# Fitting a nanobody to an acidic face of a peroxiredoxin

How do you grip a surface where negative charges sit among hydrophobic side chains and exposed backbone? Carboxylates give up their water reluctantly unless offered a polar partner, while their greasy neighbours favor being covered. That is the problem posed by this site on a peroxiredoxin from Candidatus Poseidoniales.

The target sequence: MANDRTIVRLSESIGNRVVLAFYPAAFTGVCTKEMCTFTDSMTRLEVAEAEIFGISVDSIFANAAFSDANELGFPLLSDTNREATEAYGIAIPFVMPGYIASQRAIFVIDPNGIIGYSWVADNPGQEPDYDAVIAYCES

The starting nanobody: EVQLVESGGGLVQAGGSLRLSCAASGSIFRRNYMGWYRQAPGKQRVVVASINSKGTAYYSNSVKGRFTISRDNAKNTVYLQMNSLKPEDTAVYYCWLRNRGPPKYWGQGTQVTVSS

In silico complex, binder last:
Amino acid sequence: MANDRTIVRLSESIGNRVVLAFYPAAFTGVCTKEMCTFTDSMTRLEVAEAEIFGISVDSIFANAAFSDANELGFPLLSDTNREATEAYGIAIPFVMPGYIASQRAIFVIDPNGIIGYSWVADNPGQEPDYDAVIAYCES
Amino acid sequence: EVQLVESGGGLVQAGGSLRLSCAASGSIFRRNYMGWYRQAPGKQRVVVASINSKGTAYYSNSVKGRFTISRDNAKNTVYLQMNSLKPEDTAVYYCWLRNRGPPKYWGQGTQVTVSS
């Protein structure tokens, strides 16, 4: 399970920037493309000494299947009780009544625990600027 | 778990070349990342290069154009070809591997000394 305090403590503990890539749901087209694109950029993130985590409200079982099916190169965190989603202010109604998910968003937490880069999509189909995110981690 | 054994370090004159090797064994995922860090005397360990299992590589600015990382997936071995070596490249070079996320597994390190 993921939440804002746990993620901040992880960044401070690791001593590296942490990229949080929120997305609405595993196995949807844009979410799959986004996670695979970040996977393809992992060698660049490694050289920038940045960690990346995908975050959604999916269960740990759905995340395991999603990661395995797409050979994702970084961990997926389960925000099933929406603690992180709500703390970051990105909860959205999604696809059906009662289904609250995380809007697509990128937050980069600097080692001091402060958000140094943020982007929130206007709609779930909008992709982040991958190069901008990675360039921030390189600076 | 994962074990890493580096080799190929040594003493070389400035402008020379060395090739480091690192053989990995243990619980290695098909999709994984390997790379090199180095630590100069009195300094923090810093990144040199990373490579994924498909061969896509990335380099720190200090070594771009001089160093080449490559790998042999059949042997789970990563290589670092170091050309145009400078005294500033003197360090202990550590191989690392990560499967999907933290932690990285580290080798014991191999000394590279570049004399002027």
């Amino acid at each position: 399970m993921a939440n804002d305090r746990t993620i901040v403590r992880l960044s401070e503990s690791i001593g590296n920037r942490v990229v949080l890539a929120f997305y609405p749901a595993a196995f949807t087209g844009v979410c799959t493309k986004e996670m695979c694109t970040f996977t393809d950029s992992m060698t660049r993130l490694e050289v920038a000494e940045a960690e990346i985590f995908g975050i959604s409200v999916d269960s740990i079982f759905a995340n395991a299947a999603f990661s395995d099916a797409n050979e994702l190169g970084f961990p997926l965190l389960s925000d099933t009780n929406r603690e992180a989603t709500e703390a970051y202010g990105i909860a959205i109604p999604f696809v059906m009544p009662g289904y609250i998910a995380s809007q697509r968003a990128i937050f980069v937490i600097d080692p001091n625990g402060i958000i140094g880069y943020s982007w929130v999509a206007d709609n779930p189909g909008q992709e982040p600027d991958y190069d901008a995110v990675i360039a921030y981690c390189e600076s | 778990e994962v074990q890493l054994v580096e080799s190929g370090g040594g003493l070389v004159q400035a402008g020379g070349s060395l090739r480091l090797s690192c053989a990995a064994s243990g619980s290695i995922f098909r999709r994984n990342y390997m790379g090199w860090y180095r630590q100069a005397p009195g300094k923090q360990r810093v990144v040199v290069a990373s490579i994924n299992s498909k061969g896509t590589a990335y380099y720190s600015n200090s070594v771009k154009g001089r160093f080449t990382i490559s790998r042999d997936n059949a042997k789970n071995t990563v290589y670092l070809q170091m050309n145009s070596l400078k005294p500033e490249d003197t360090a202990v070079y550590y191989c690392w591997l990560r499967n999907r996320g933290p932690p990285k597994y580290w080798g014991q390190g191999t000394q590279v000394t570049v004399s002027s």

Residues are numbered sequentially along each chain, without an antibody numbering scheme. Every structure and outcome here comes from a prediction, and none from a measurement. Each mutant is built from the best design so far, the incumbent, and compared with it.

## 1. What do two larger residues do in CDR3?

Swapping glycine 101 to isoleucine and proline 102 to tyrosine is predicted to weaken binding sharply. Both original residues graze the target's Pro75, and Pro102 also brushes its Glu51. The mutant has no reliable pose from which to read new contacts. Glycine permits unusual backbone angles and proline restricts them, so replacing both may reshape the loop.

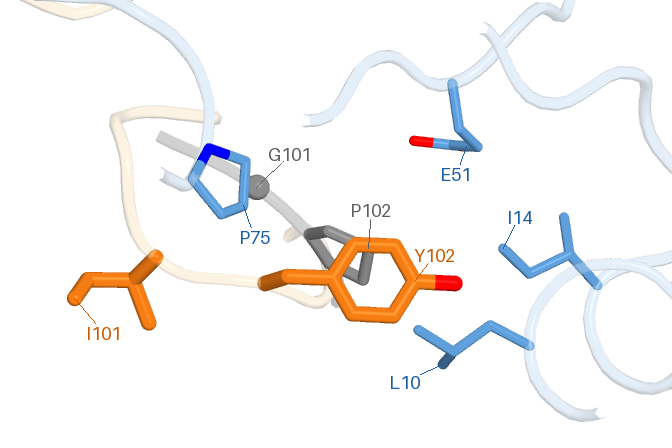
Glycine 101 to isoleucine and proline 102 to tyrosine near the target's Glu51 and Pro75, with old side chains gray, new ones orange and target residues blue. In every panel, a dashed line is a polar contact in that particular model; a bond that most other predictions lack is treated as absent in the text.

## 2. What about the tyrosine alone?

Proline 102 to tyrosine, by itself, comes out behind in the prediction. The proline's light contact with the target's Glu51 and Pro75 gives way to an uncertain pose. The setback is smaller than before, suggesting that Ile101 adds a cost of its own. In this background, at least, the aromatic ring brings no benefit.

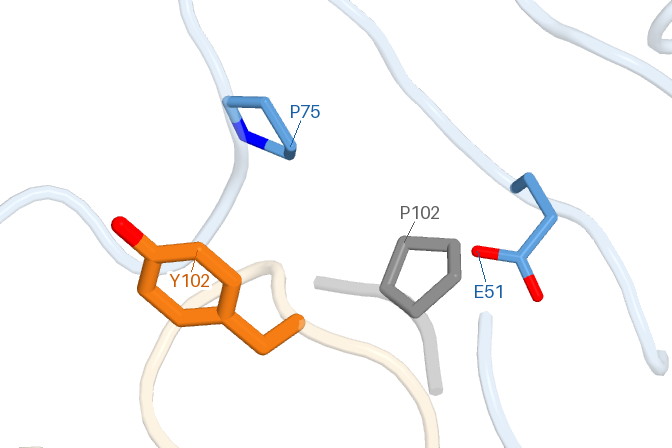
Proline 102 to tyrosine, laid onto the earlier design's pose, beside the target's Glu51 and Pro75.

## 3. Does one carbon matter in CDR2?

Isoleucine 51 to valine puts the mutant far behind in the prediction. Ile51 only skims the target's Thr43, yet with valine the model cannot place the nanobody with confidence. So faint a contact does not explain the loss. This position usually faces a nanobody's core, so the missing carbon may help support CDR2.

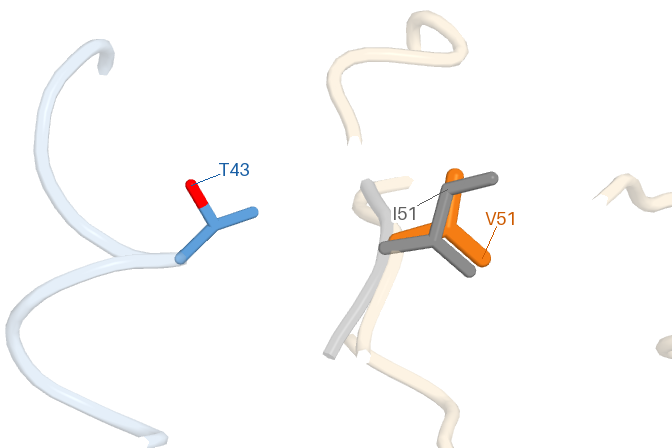
Isoleucine 51 to valine next to the target's Thr43.

## 4. What happens when a CDR3 charge is reversed?

Predicted binding falls steeply with arginine 100 to glutamate. Arg100 forms a salt bridge with the target's Asp68, hydrogen-bonds to its Ser67 and pairs backbone to backbone with its Phe74. No convincing pose emerges with glutamate, which would probably face Asp68 with a like charge.

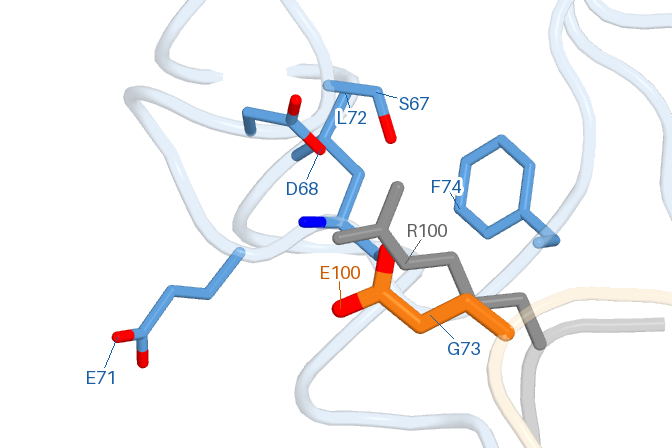
Arginine 100 to glutamate, laid onto the earlier design's pose, among the target's Ser67, Asp68 and Phe74.

## 5. How does an acid fare at the edge of the interface?

Tyrosine 59 to glutamate is predicted to weaken binding. This CDR2 tyrosine just reaches the target's Val47, and the mutant's placement is uncertain. A carboxylate may be a poor neighbour for a hydrophobic side chain on an acidic face, though the contacts say little here.

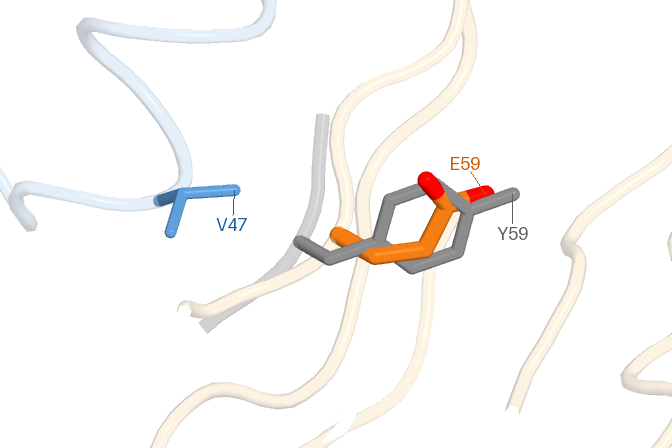
Tyrosine 59 to glutamate near the target's Val47.

## 6. What if a CDR2 ring is removed altogether?

Tyrosine 58 to glycine comes out ahead in the prediction and becomes the incumbent. The tyrosine lies against the target's Thr43, Arg44 and Val47, whereas glycine merely grazes Thr43 and Val47.

Other contacts shift. The binder's Ser50 trades packing on Thr43 for a hydrogen bond to its backbone, and Arg100 gives up the target's Ser67 while settling against Leu72. Removing the ring may let the nanobody sit more comfortably against this helix.

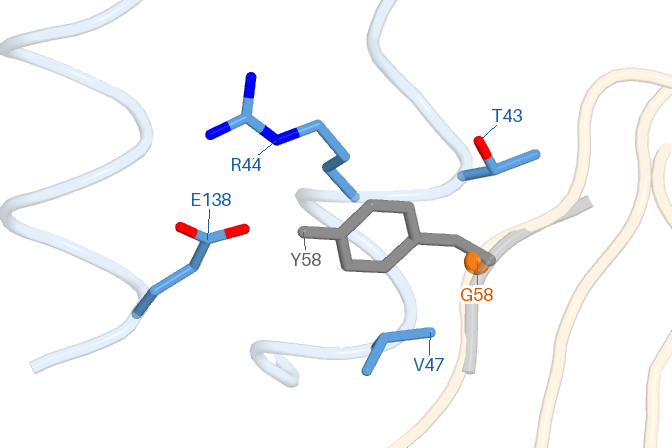
Tyrosine 58 to glycine opposite the target's Thr43, Arg44 and Val47.

## 7. Amide or acid at position 52?

Asparagine 52 to aspartate is predicted to strengthen binding, and the swap is carried forward. Both of these similarly shaped side chains rest on the target's Thr43, so the visible changes lie elsewhere. The binder's Arg31 gains a salt bridge with the target's Asp40, and Ser50 returns from hydrogen bonding to packing on Thr43. The aspartate may act indirectly, by helping to arrange nearby positive side chains.

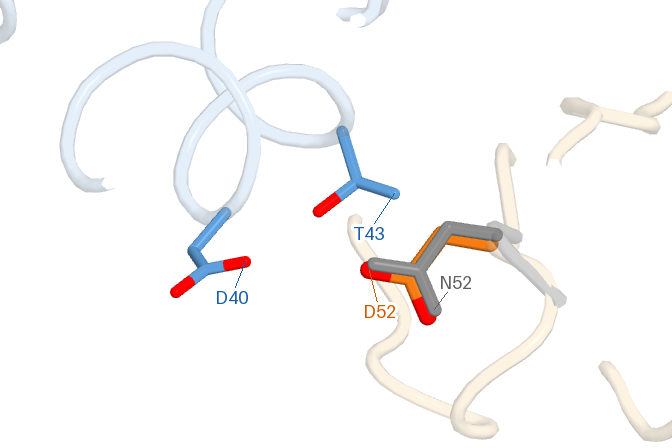
Asparagine 52 to aspartate with the target's Asp40 and Thr43.

## 8. Can a ring stand in for Arg98?

With arginine 98 to phenylalanine, the mutant drops far behind in the prediction. This CDR3 arginine makes a salt bridge with the target's Glu46 and a hydrogen bond to the backbone of its Gly73. Phenylalanine's side chain can supply neither, which may be why no dependable pose appears.

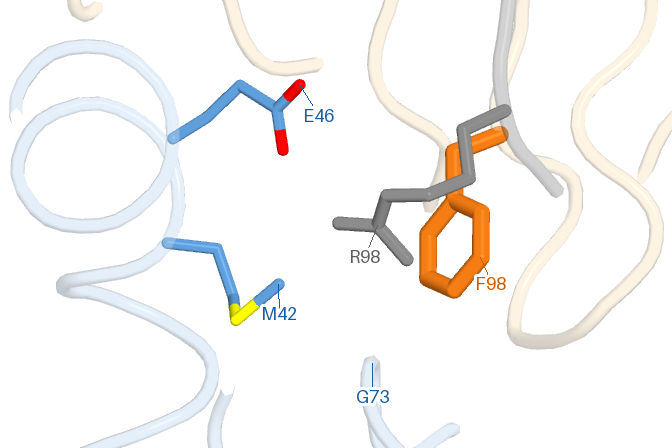
Arginine 98 to phenylalanine amid the target's Met42, Glu46 and Gly73.

## 9. How do three swaps across CDR2 and CDR3 combine?

Alanine 57 to asparagine, tryptophan 96 to phenylalanine and arginine 98 to proline together come out behind in the prediction. Phe96 still leans on the target's Glu46, as the tryptophan does. Asn57 loses alanine's faint touch on Thr43, and Pro98 keeps neither of arginine's links to Glu46 and Gly73.

The binder's Tyr33 turns from the target's Thr39 and Gly73 toward Glu46, perhaps partly compensating. Losing the arginine is a plausible cost, but the three swaps cannot be separated.

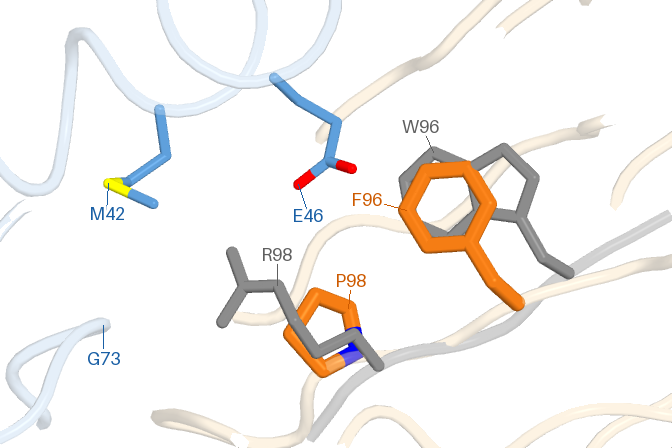
Arginine 98 to proline and tryptophan 96 to phenylalanine by the target's Met42, Glu46 and Gly73.

## 10. What if arginines in two loops change together?

Arginine 31 to lysine with arginine 100 to tyrosine is predicted to weaken binding greatly. In CDR1, Arg31 pairs with the target's Asp40, rests on Thr39 and Glu71, and hydrogen-bonds to the Glu71 backbone. Arg100 pairs with Asp68 and runs along the target's loop from Glu71 to Phe74.

The mutant finds no trustworthy pose. Lysine keeps the charge but lacks arginine's flat hydrogen-bonding head, and tyrosine is neutral, so either could be responsible.

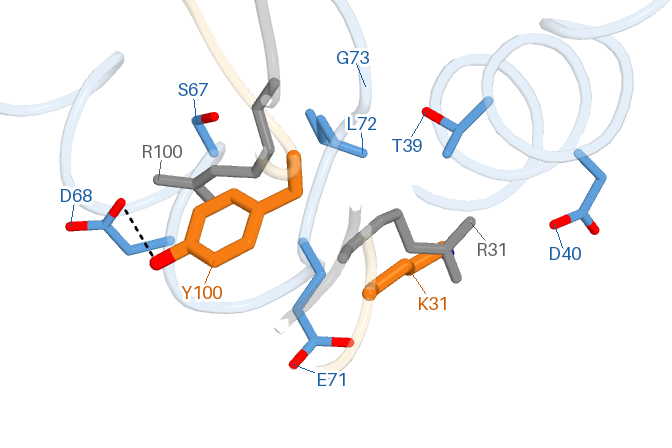
Arginine 100 to tyrosine and arginine 31 to lysine near the target's Asp40, Asp68 and Glu71.

## 11. How do hydrophobic residues fare at 59 and 100?

The prediction puts tyrosine 59 to methionine plus arginine 100 to phenylalanine far behind. Met59 skims the target's Val47 just as tyrosine does. Phe100 lies against the target's Phe74 and Pro75, but the Asp68 salt bridge and the backbone pairing with Phe74 disappear, as does the binder Arg31's bridge to Asp40.

Although the swaps are not isolated, the pattern suggests that hydrophobic packing is a poor substitute for Arg100's polar contacts.

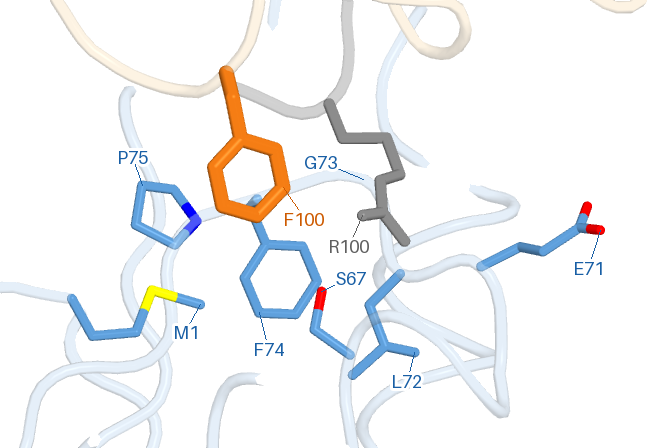
Arginine 100 to phenylalanine beside the target's loop from Glu71 to Pro75.

## 12. Is a branched side chain suited to position 58?

Glycine 58 to isoleucine brings a large loss in predicted binding. Glycine sits lightly by the target's Thr43 and Val47, and isoleucine leaves the pose unresolved. With both tyrosine and isoleucine trailing glycine, this spot appears to favor minimal bulk, or perhaps a flexible backbone.

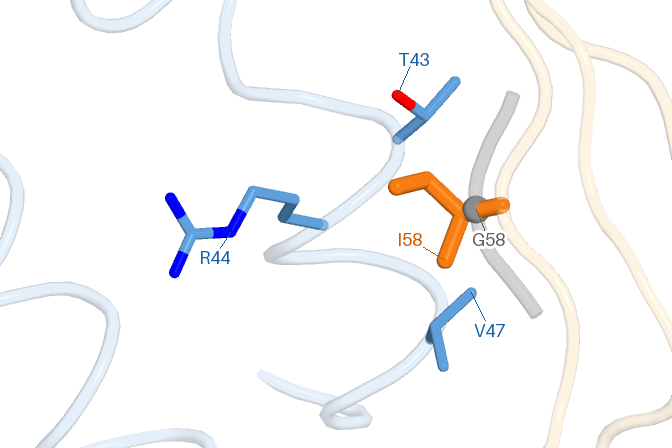
Glycine 58 to isoleucine facing the target's Thr43, Arg44 and Val47.

## 13. What does reworking both ends of CDR2 do?

Serine 50 to asparagine and tyrosine 59 to valine come out ahead in the prediction, giving a new incumbent. Where serine only rests on the target's Thr43, the longer asparagine also hydrogen-bonds to its backbone and reaches Glu46. Val59 keeps the same faint contact with the target's Val47.

The gain comes even though the binder's Lys54 and Arg98 lose salt bridges to Asp40 and Glu46, respectively. Asn50 shows the clearer change, but neither swap is tested alone.

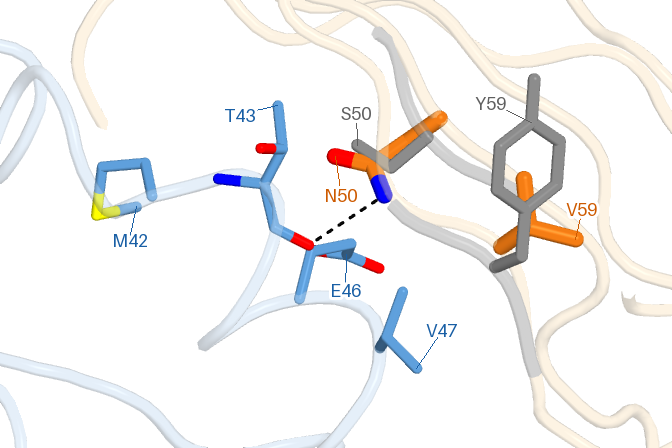
Serine 50 to asparagine and tyrosine 59 to valine along the target's Thr43, Glu46 and Val47.

## 14. What happens when CDR1 and the far side of CDR3 change together?

Tyrosine 33 to phenylalanine, proline 102 to tyrosine and proline 103 to arginine are together predicted to strengthen binding, and all three join the incumbent. Phe33 stays on the target's Met42 and Gly73, giving up contact with Thr43 and a hydrogen bond to the Thr39 backbone. Arg103 has no lasting target contact, like the proline it replaces.

While Pro102 rests only on the target's Pro75, Tyr102 spreads across Met42, Glu51, Phe53 and Pro75 and hydrogen-bonds to the Ile52 backbone. A ring with a hydroxyl suits such a mixed patch. Yet the same swap falls behind in mutant 2, so its value seems to depend on context. Removing the neighbouring proline may free the loop, though the earlier CDR2 swaps or Phe33 could also matter.

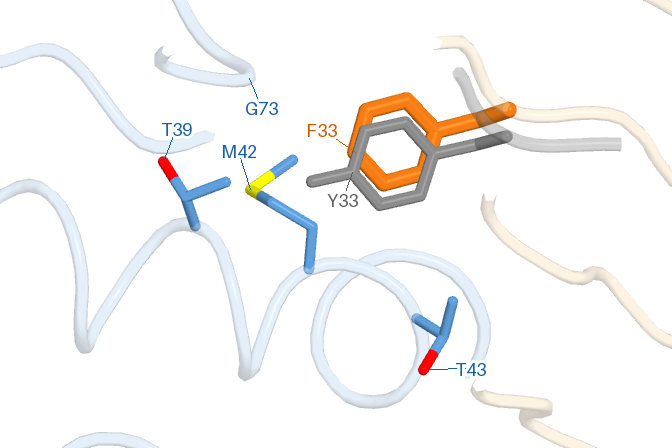
Tyrosine 33 to phenylalanine with the target's Thr39, Met42, Thr43 and Gly73.

## 15. Polar or hydrophobic at position 52?

Aspartate 52 to valine is predicted to weaken binding severely. By now the aspartate only brushes the target's Thr43, so direct contact does not explain why the valine mutant lacks a settled pose. Asparagine and aspartate can both stabilize turns through hydrogen bonds, a role that valine could not fill in CDR2.

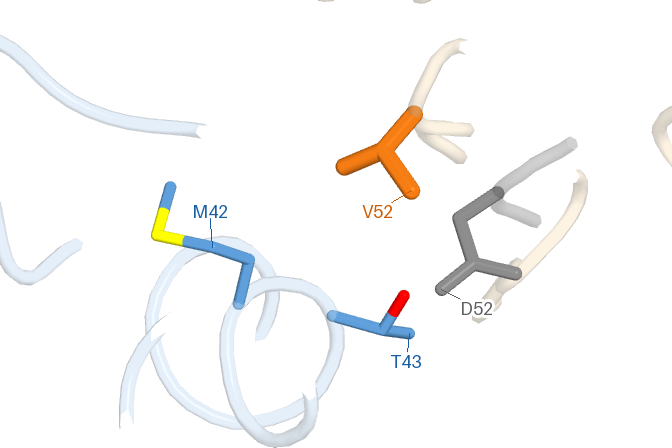
Aspartate 52 to valine near the target's Met42 and Thr43.

## 16. Can the middle of the interface be repacked?

Phenylalanine 33 to tryptophan, tryptophan 96 to methionine and arginine 98 to methionine leave the mutant far behind in the prediction. In the incumbent, Phe33 covers the target's Met42 and Gly73, Trp96 leans on Glu46, and Arg98 hydrogen-bonds to the Gly73 backbone. The mutant yields no credible pose. Crowding at 33, lost ring packing at 96 and a missing hydrogen-bond donor at 98 are all possible causes.

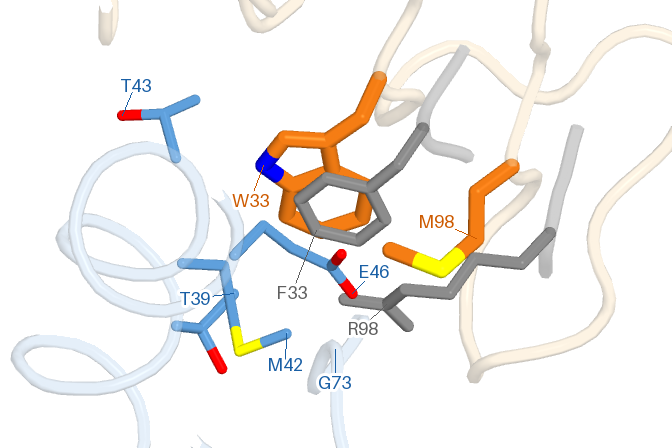
Phenylalanine 33 to tryptophan and arginine 98 to methionine around the target's Met42, Glu46 and Gly73.

## What this target wants from a binder

The best design is mutant 14, which also inherits the swaps of mutants 6, 7 and 13. It comes out far ahead of the start in the prediction, with a confidently modelled interface.

Its sequence: EVQLVESGGGLVQAGGSLRLSCAASGSIFRRNFMGWYRQAPGKQRVVVANIDSKGTAGVSNSVKGRFTISRDNAKNTVYLQMNSLKPEDTAVYYCWLRNRGYRKYWGQGTQVTVSS

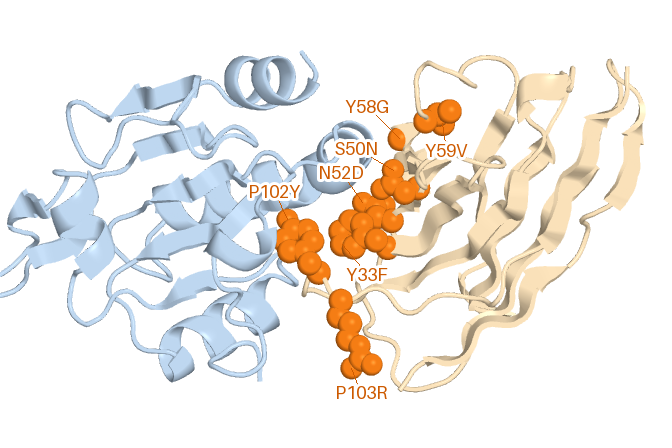
The whole final complex, with the target pale blue, the binder pale orange and the side chains that differ from the start as orange spheres.

The predictions favor positive side chains facing the target's acids. The binder's Arg30 meets Glu71, Arg31 meets Asp40, Arg100 meets Asp68 and Lys104 meets Glu46, although Arg30 and Lys104 are never varied. Exposed target backbone finds partners too: Thr43 in the binder's Asn50, Gly73 in Arg98, Phe74 in the backbone of Arg100, and Ile52 in Tyr102.

Rings are favored over the less polar patch, with the binder's Phe33 on Met42 and Gly73, and Tyr102 across Met42, Phe53 and Pro75, though that tyrosine comes out ahead only in company. The binder's Trp96 and framework Tyr37 flank the target's Glu46, and its own Val47 meets the target's Val47.

In CDR2, the predictions favor isoleucine at 51, aspartate at 52 and glycine at 58, despite how little they touch the target. They argue against bulk at 58, valine at 51 or 52, and glutamate at 59. Every mutant that gives up Arg98 or Arg100 falls behind, so they also favor keeping both arginines.